User: The target is a DUF1048 domain-containing protein from Terrisporobacter, possibly one domain of it, and the binder is a nanobody. I number residues sequentially along each chain, not by an antibody scheme.
Target sequence: MNIKEIIEEKKEWKAHMARVKALPKDYQIVYKEIQKYIFKVGTVEAKDSMDLLLGIVDFFEEGAALSKEVLEVTGSDVAAFCDDLMKN
Starting nanobody: EVQLVESGGGLVQAGGFLRLSCELRGSFSNLYNMAWFRQAPGKEREFVAGMDPSGNPTEFVKGRFTISRDNAKSTVYLQMSSLKPEDTAIYFCARDILRVIKTSTSAYDYWGRGTQVTVSS

Folding the sequences together gives this model.
Amino acid sequence: MNIKEIIEEKKEWKAHMARVKALPKDYQIVYKEIQKYIFKVGTVEAKDSMDLLLGIVDFFEEGAALSKEVLEVTGSDVAAFCDDLMKN
Amino acid sequence: EVQLVESGGGLVQAGGFLRLSCELRGSFSNLYNMAWFRQAPGKEREFVAGMDPSGNPTEFVKGRFTISRDNAKSTVYLQMSSLKPEDTAIYFCARDILRVIKTSTSAYDYWGRGTQVTVSS
Repeated sequence: MNIKEIIEEKKEWKAHMARVKALPKDYQIVYKEIQKYIFKVGTVEAKDSMDLLLGIVDFFEEGAALSKEVLEVTGSDVAAFCDDLMKN
Repeated sequence: EVQLVESGGGLVQAGGFLRLSCELRGSFSNLYNMAWFRQAPGKEREFVAGMDPSGNPTEFVKGRFTISRDNAKSTVYLQMSSLKPEDTAIYFCARDILRVIKTSTSAYDYWGRGTQVTVSS
């Protein structure tokens, strides 16, 4: 991986985290727990984990736009939510 | 852009079968409750079947209609068997961001355009 590719990956991650920081606070808290869980229990490559996290941010942005509470969209068992999402 | 695209409707004789498909474009279908509703002429839209993100089905047309999901294709299916003229309706696919299946139309945030099923006697 060359220097241009490293710079682009840093920009993409920074943009992703900016989207997370724009979420309501309760969503941000749950996102951080999801991230820790996925990296702790996940056996997939980092790229697959990133695609999953991008999908979660899209999902959370939709939930927030619909004025839903974060646990209404994940359920109270956030680990179960992650396990369901990681199936396929 | 989030889209629900139904297919598989048509004209079928009583006792026949059809499989309806609903593709969720622009998102992962296993994040959402996915449901089928139907609306017969002059009637309100009614719940037919749904599947929650964990893959648990809720089916109101017992023994005749079965819901299933293919996560790789982001597609939900309604397998309809032993079709009767009373099953004639426009069938709509819907999704809801909440984790628990709801049977009210007001719970669903996105809807397909519908596919016509006509069962002749």
Where does the nanobody sit?

Advisor: It is modelled on a mostly helical surface with a greasy centre, including Leu52, Ile56, Phe59, Leu66, Phe81 and Leu85 of the target. Acidic residues surround it: Asp51, Glu62, Glu72 and Asp84. In the binder, CDR1 places Leu31 on Phe59, Phe81 and Leu85, while CDR3 places Ile97 on Phe59, Glu62 and Val73. Arg95 and Arg99, also in CDR3, form salt bridges with Glu62 and Asp84. Structures and binding effects alike are computed, by scoring interfaces that a model generated; nothing here is measured, and whether any of these designs really binds is unknown. The starting design is the first reference.

User: Take Arg99Pro in CDR3. Is it favourable or unfavourable for binding?

Advisor: Unfavourable, with a large predicted loss, so the starting design remains the reference. Arg99 packs on the target's Val73 and Thr74 and forms a salt bridge with Asp84. With Pro99, the model finds no dependable placement for the binder. A likely reason is that proline has no charge to offer Asp84.

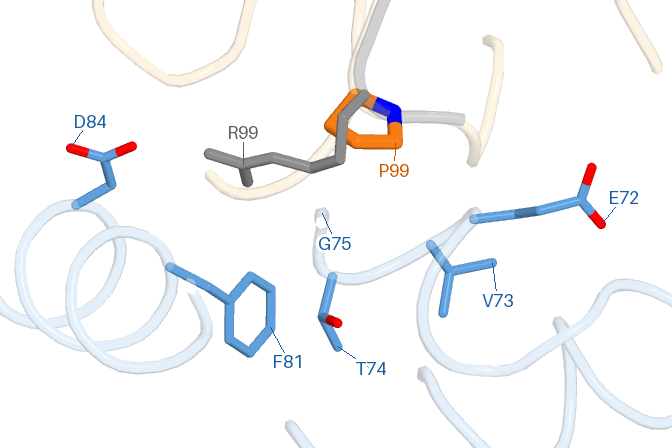
Arg99Pro laid onto the earlier design's pose, with the old side chain gray, the new one orange and target residues, including Val73, Thr74 and Asp84, blue. Each close-up shows one of several predicted models, with close polar atoms joined by dashes; the text goes by what most predictions agree on, which may be fewer bonds.

User: What is the net effect on binding when the reference is altered to give the Phe28Leu variant, in CDR1?

Advisor: A net gain in predicted binding, and this variant becomes the reference. Phe28 packs on the target's Gly55, whereas Leu28 makes only a marginal contact there. Both side chains are hydrophobic, but leucine is smaller and not aromatic. The contacts don't explain the gain, since the visible one gets weaker.

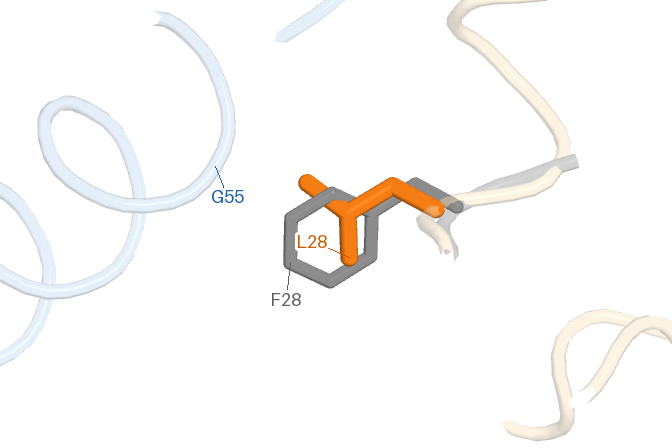
Phe28Leu beside Gly55 of the target.

User: Next is a double variant, Ser54Lys + Ile97Ser, in CDR2 and CDR3. Better, worse or tie?

Advisor: Worse, by a large predicted margin; the reference keeps Ser54 and Ile97. Ser54 hydrogen-bonds to the target's Asp84, and Ile97 packs on Phe59, Glu62 and Val73. In the variant neither residue has a position the model can trust. Swapping isoleucine for small, polar serine probably gives up greasy packing, but the two substitutions come together, so the loss can't be assigned to either.

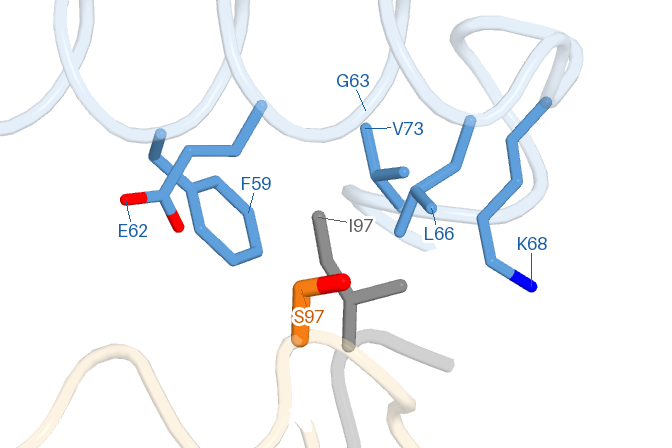
The Ile97Ser part of the double variant, near Phe59, Glu62 and Val73 of the target.

User: Should I prioritize Asp109Thr, towards the end of CDR3, when choosing which binders to make?

Advisor: Yes, prioritize it; binding is predicted to rise, and the variant becomes the reference. Asp109 sits close to the target's Glu62, acid beside acid. Thr109 is uncharged and just grazes Leu66. Elsewhere, the side chain of Asn30 in CDR1 gains a hydrogen bond to the backbone of Asp84. Relief of the repulsion between like charges is the likely reason for the gain.

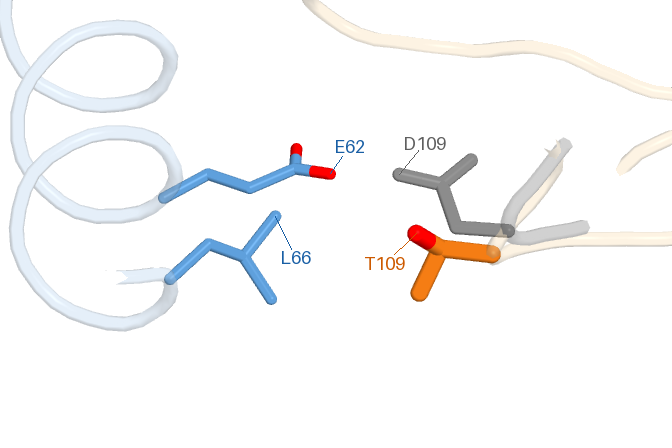
Asp109Thr near Glu62 and Leu66 of the target.

User: Is this binder improved by Ile97Val, a small trim in CDR3?

Advisor: It appears not; predicted binding worsens, and Ile97 stays in the reference. Val97 still packs on the target's Phe59, Glu62 and Val73. Thr109 and Tyr110 pick up contacts with Leu66 and Glu62, but Asn30 loses its hydrogen bond to the backbone of Asp84. Valine is slightly smaller than isoleucine, so it may fill the greasy site less well, though the contact list barely shows it.

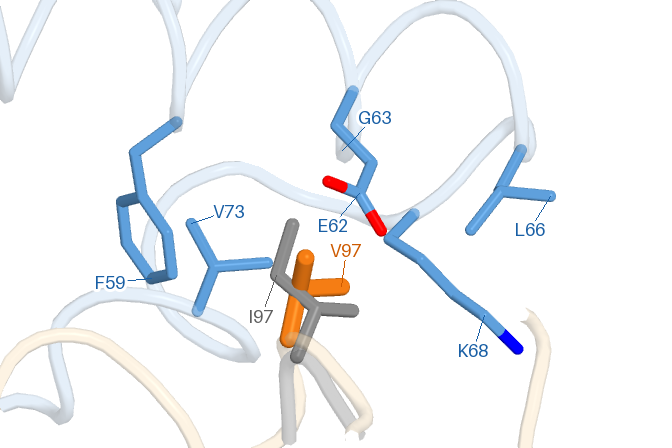
Ile97Val near Phe59, Glu62 and Val73 of the target.

User: Back in CDR1, is Leu28Tyr favourable or unfavourable?

Advisor: Unfavourable by prediction, so Leu28 stays. In the current reference, Leu28 packs on the target's Leu52. Tyr28 reaches more of the surface, packing on Asp51, Leu52 and Gly55. The contacts alone would suggest a gain, so they don't account for this result.

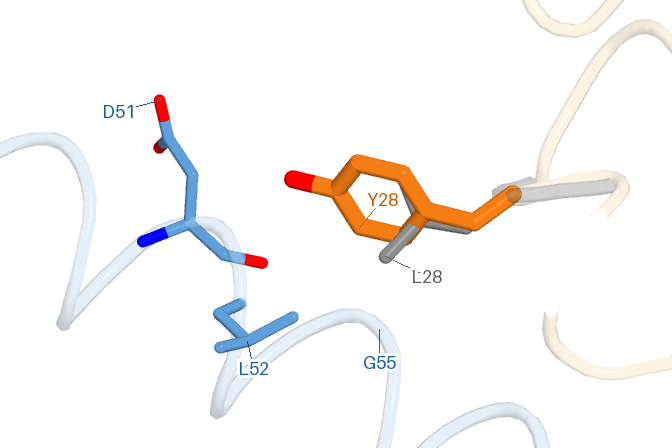
Leu28Tyr near Asp51, Leu52 and Gly55 of the target.

User: What is the net effect of Asn30Phe, also in CDR1?

Advisor: A net loss in predicted binding; the reference keeps Asn30. The asparagine side chain hydrogen-bonds to the backbone of the target's Asp84. Phe30 packs instead on Leu52, Leu85 and Asn88, and the framework residue Asn71 gains a hydrogen bond to Asn88. Phenylalanine's side chain can't form hydrogen bonds of that kind, and the new packing apparently doesn't make up for it.

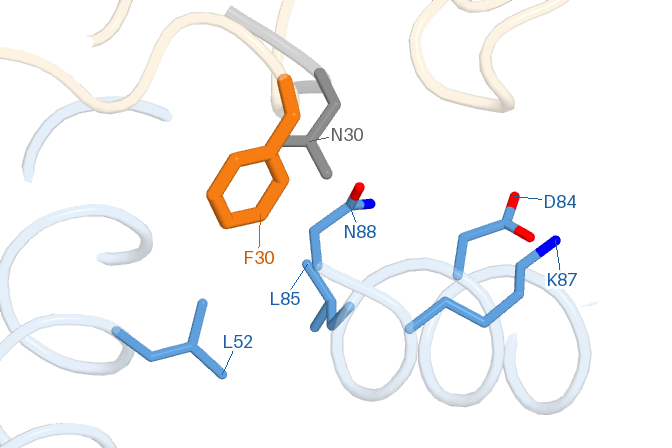
Asn30Phe near Leu52, Asp84, Leu85 and Asn88 of the target.

User: Arg99Pro again, now on the current reference, which carries Leu28 and Thr109. Better, worse or tie?

Advisor: Worse, and again by a large predicted margin, so Arg99 stays. Here the arginine packs on the target's Val73 and Thr74, hydrogen-bonds to the backbone of Thr74 and pairs with Asp84. Pro99 once more leaves the model without a pose to rely on. The missing positive charge remains the simplest explanation.

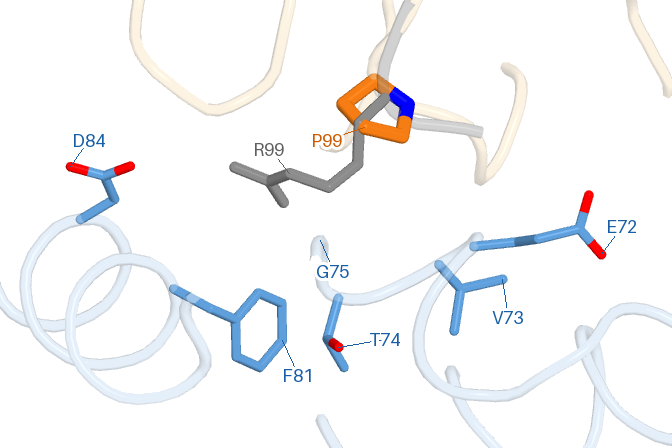
Arg99Pro on the later reference, laid onto the earlier design's pose, near Val73, Thr74 and Asp84 of the target.

User: Should I prioritize Leu31Glu, in CDR1?

Advisor: No, deprioritize it; predicted binding falls sharply, and the reference keeps Leu31. That leucine packs on the target's Gly55, Phe59, Phe81 and Leu85. With Glu31 the predicted interface is no longer reliable. A negative charge is probably a poor substitute for a greasy side chain on this hydrophobic patch.

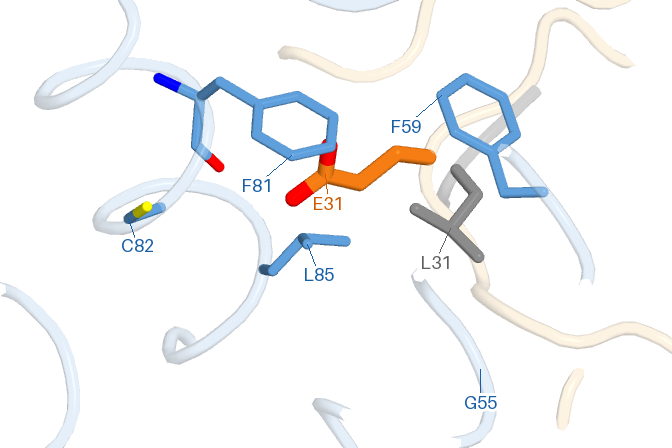
Leu31Glu laid onto the earlier design's pose, near Gly55, Phe59, Phe81 and Leu85 of the target.

User: Is the binder improved by Leu28Tyr + Ser29Phe, two neighbours in CDR1?

Advisor: It appears so, by a large predicted margin, and this pair enters the reference. Leu28 packs on the target's Leu52; Tyr28 packs on Asp51 and Leu52, and its side chain hydrogen-bonds to the backbone of Leu85. Position 29 has no steady target contact before or after. Nearby, Leu31 adds Ile56, and Asn30's hydrogen bond moves from the backbone of Asp84 to that of Lys87. Tyrosine's added hydrogen bond may help, but Leu28Tyr alone is predicted to lose, so the gain belongs to the pair. Ser29Phe alone is untested.

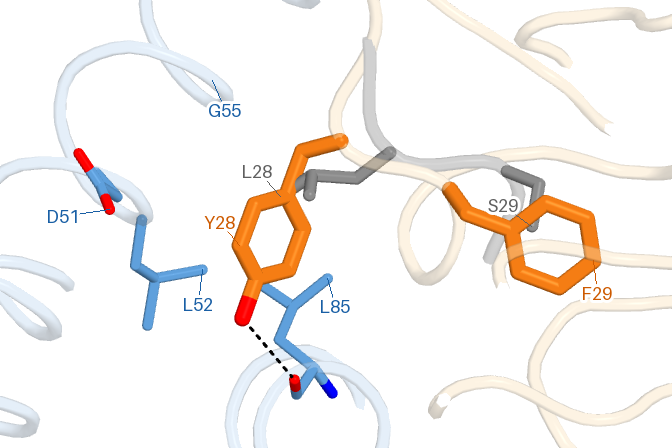
Leu28Tyr + Ser29Phe near Asp51, Leu52, Gly55 and Leu85 of the target.

User: Is Asp52Ser, in CDR2, favourable or unfavourable?

Advisor: Neither; it looks neutral in the predictions, and the reference is left unchanged. Asp52 has no steady contact with the target, and nor does Ser52. Removing a negative charge here seems to matter little, plausibly because the side chain isn't engaged with the surface.

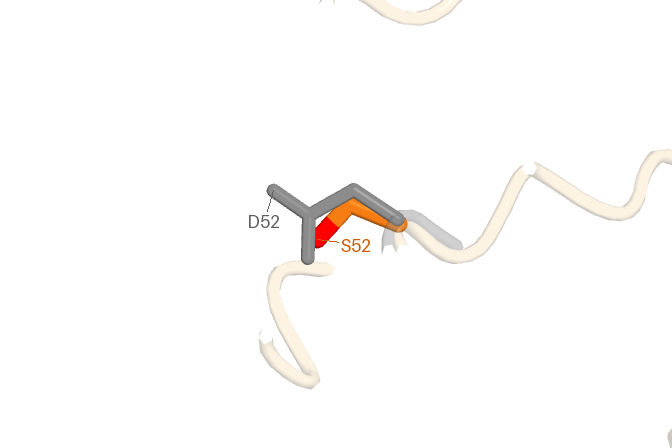
Asp52Ser, with no target residue close enough to be drawn.

User: With Tyr28 and Phe29 now in place, what is the net effect of Arg99Pro?

Advisor: A net loss in predicted binding, plain this time rather than large; Arg99 stays. Arginine packs on the target's Val73 and Thr74 and pairs with Asp84. Pro99 keeps only the Val73 contact, and neighbouring Leu98 stops packing on Glu72. Loss of the charge pairing is again the likely cause.

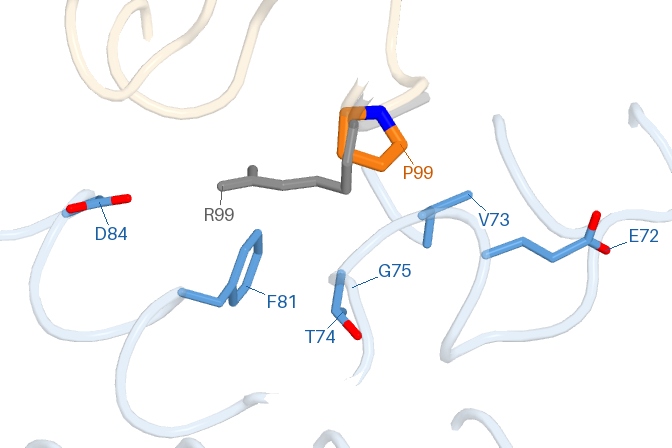
Arg99Pro on the reference with Tyr28 and Phe29, near Glu72, Val73, Thr74 and Asp84 of the target.

User: Leu31Asn, in CDR1: better, worse or tie?

Advisor: Worse, with a large predicted loss, so Leu31 stays. It now packs on five target residues: Gly55, Ile56, Phe59, Phe81 and Leu85. With Asn31 the model can't place the interface with any confidence. Asparagine is uncharged but polar, which probably suits this greasy patch badly.

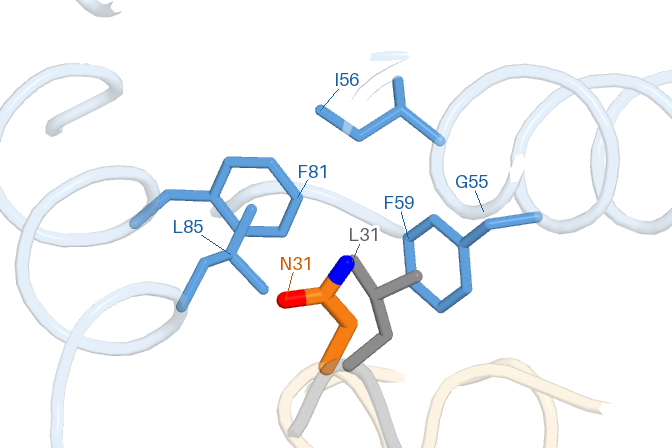
Leu31Asn laid onto the earlier design's pose, near Gly55, Ile56, Phe59, Phe81 and Leu85 of the target.

User: Should I prioritize Leu31Val, which keeps that position hydrophobic?

Advisor: No, deprioritize it; predicted binding again falls by a large margin, and the reference stands. Val31 packs only on the target's Phe59 and Leu85, losing Gly55, Ile56 and Phe81. Tyr28 gains Gly55 and Leu85 but loses Asp51. Tyr32 gains a hydrogen bond to Glu62, while Asn30 loses the one to the backbone of Lys87. Valine is probably too small to cover the patch as leucine does.

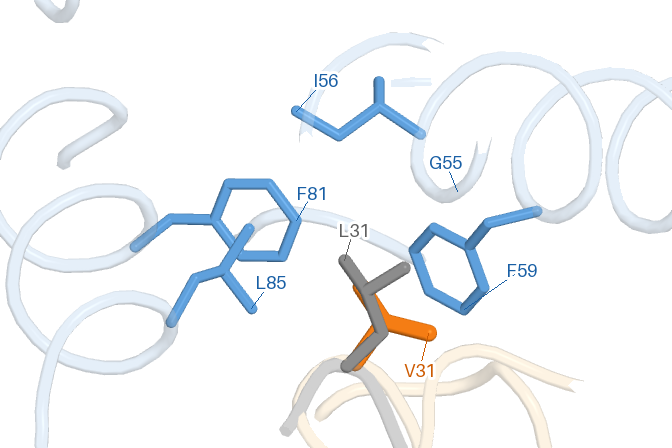
Leu31Val near Gly55, Ile56, Phe59, Phe81 and Leu85 of the target.

User: Is the binder improved by Ile97Val + Ala107Asp, both in CDR3?

Advisor: It appears not; predicted binding worsens, and the reference keeps Ile97 and Ala107. Ile97 packs on the target's Phe59, Glu62, Leu66 and Val73, and Val97 loses Leu66. Position 107 has no steady contact either way. Arg99 and Thr109 gain contacts, including hydrogen bonds to Glu72 and Glu62, but Asn71 loses its hydrogen bond to the backbone of Lys87. The smaller valine may contribute, as Ile97Val alone also loses on an earlier reference, but the share due to Ala107Asp is unknown.

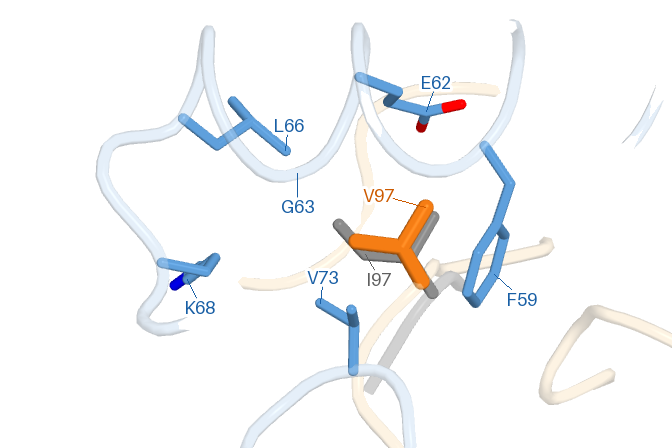
The Ile97Val part of the double variant, near Phe59, Glu62, Leu66 and Val73 of the target.

User: Is Asn30Val, in CDR1, favourable or unfavourable?

Advisor: Unfavourable by prediction; Asn30 stays. Its side chain hydrogen-bonds to the backbone of the target's Leu85 and Lys87 and packs on Leu85. Val30 keeps only the packing. Tyr28 gains Gly55, while Asn71 loses its hydrogen bond to the backbone of Lys87. Valine's side chain can't hydrogen-bond, which probably explains the loss.

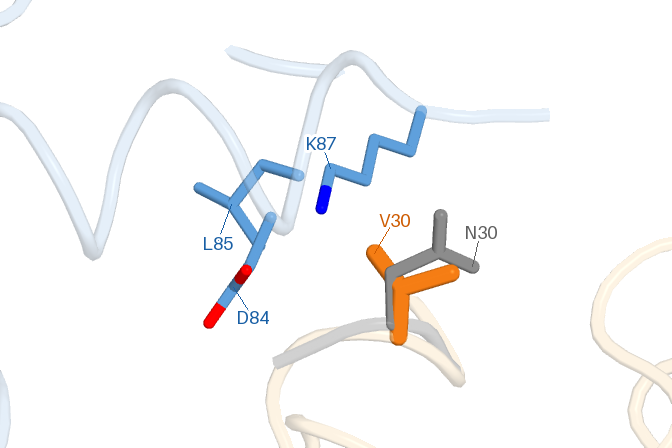
Asn30Val near Asp84, Leu85 and Lys87 of the target.

User: Which design is the best overall, and how does it differ from the start?

Advisor: It is the reference carrying Phe28Tyr, Ser29Phe and Asp109Thr relative to the starting nanobody. It is predicted to bind far better than the start, through a confidently modelled interface.
Final nanobody: EVQLVESGGGLVQAGGFLRLSCELRGSYFNLYNMAWFRQAPGKEREFVAGMDPSGNPTEFVKGRFTISRDNAKSTVYLQMSSLKPEDTAIYFCARDILRVIKTSTSAYTYWGRGTQVTVSS

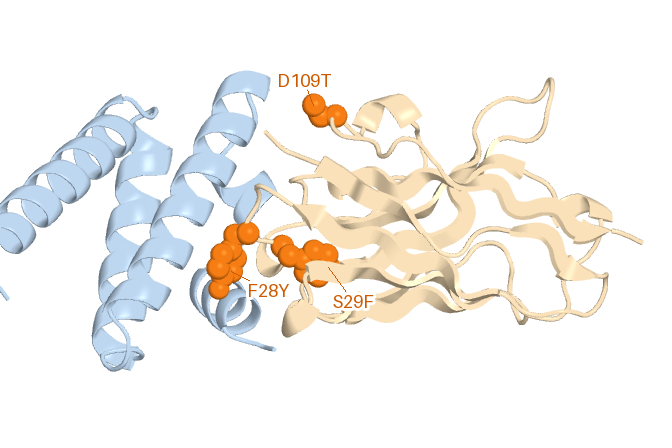
The whole final complex, with the target pale blue, the binder pale orange and the side chains that differ from the start, at positions 28, 29 and 109, as orange spheres.

User: So what does this target want from a binder?

Advisor: The predictions favor a greasy anchor in CDR1, flanked by polar and positively charged contacts. At position 31, leucine fits the patch formed by Gly55, Ile56, Phe59, Phe81 and Leu85; glutamate, asparagine and even valine all bring large predicted losses. Position 30 favors asparagine, whose side chain can hydrogen-bond to the target's backbone; phenylalanine and valine both lose.

In CDR3, position 99 favors arginine, which pairs with Asp84, and proline loses on every reference tried. Position 97 favors isoleucine over valine, although one of the two comparisons also includes Ala107Asp. Serine there is tested only together with Ser54Lys, so its own effect is open. At position 109, near Glu62, avoid an acid; uncharged threonine is preferred.

Position 28 depends on its surroundings: leucine beats phenylalanine in the starting design, and tyrosine loses alone but gains strongly together with Phe29. Treat Tyr28 and Phe29 as a pair. Position 52 tolerates serine and seems free to vary. Arg95, on Glu62, and Leu98, on Lys68 and Glu72, also look useful from their contacts, but no substitution tests them.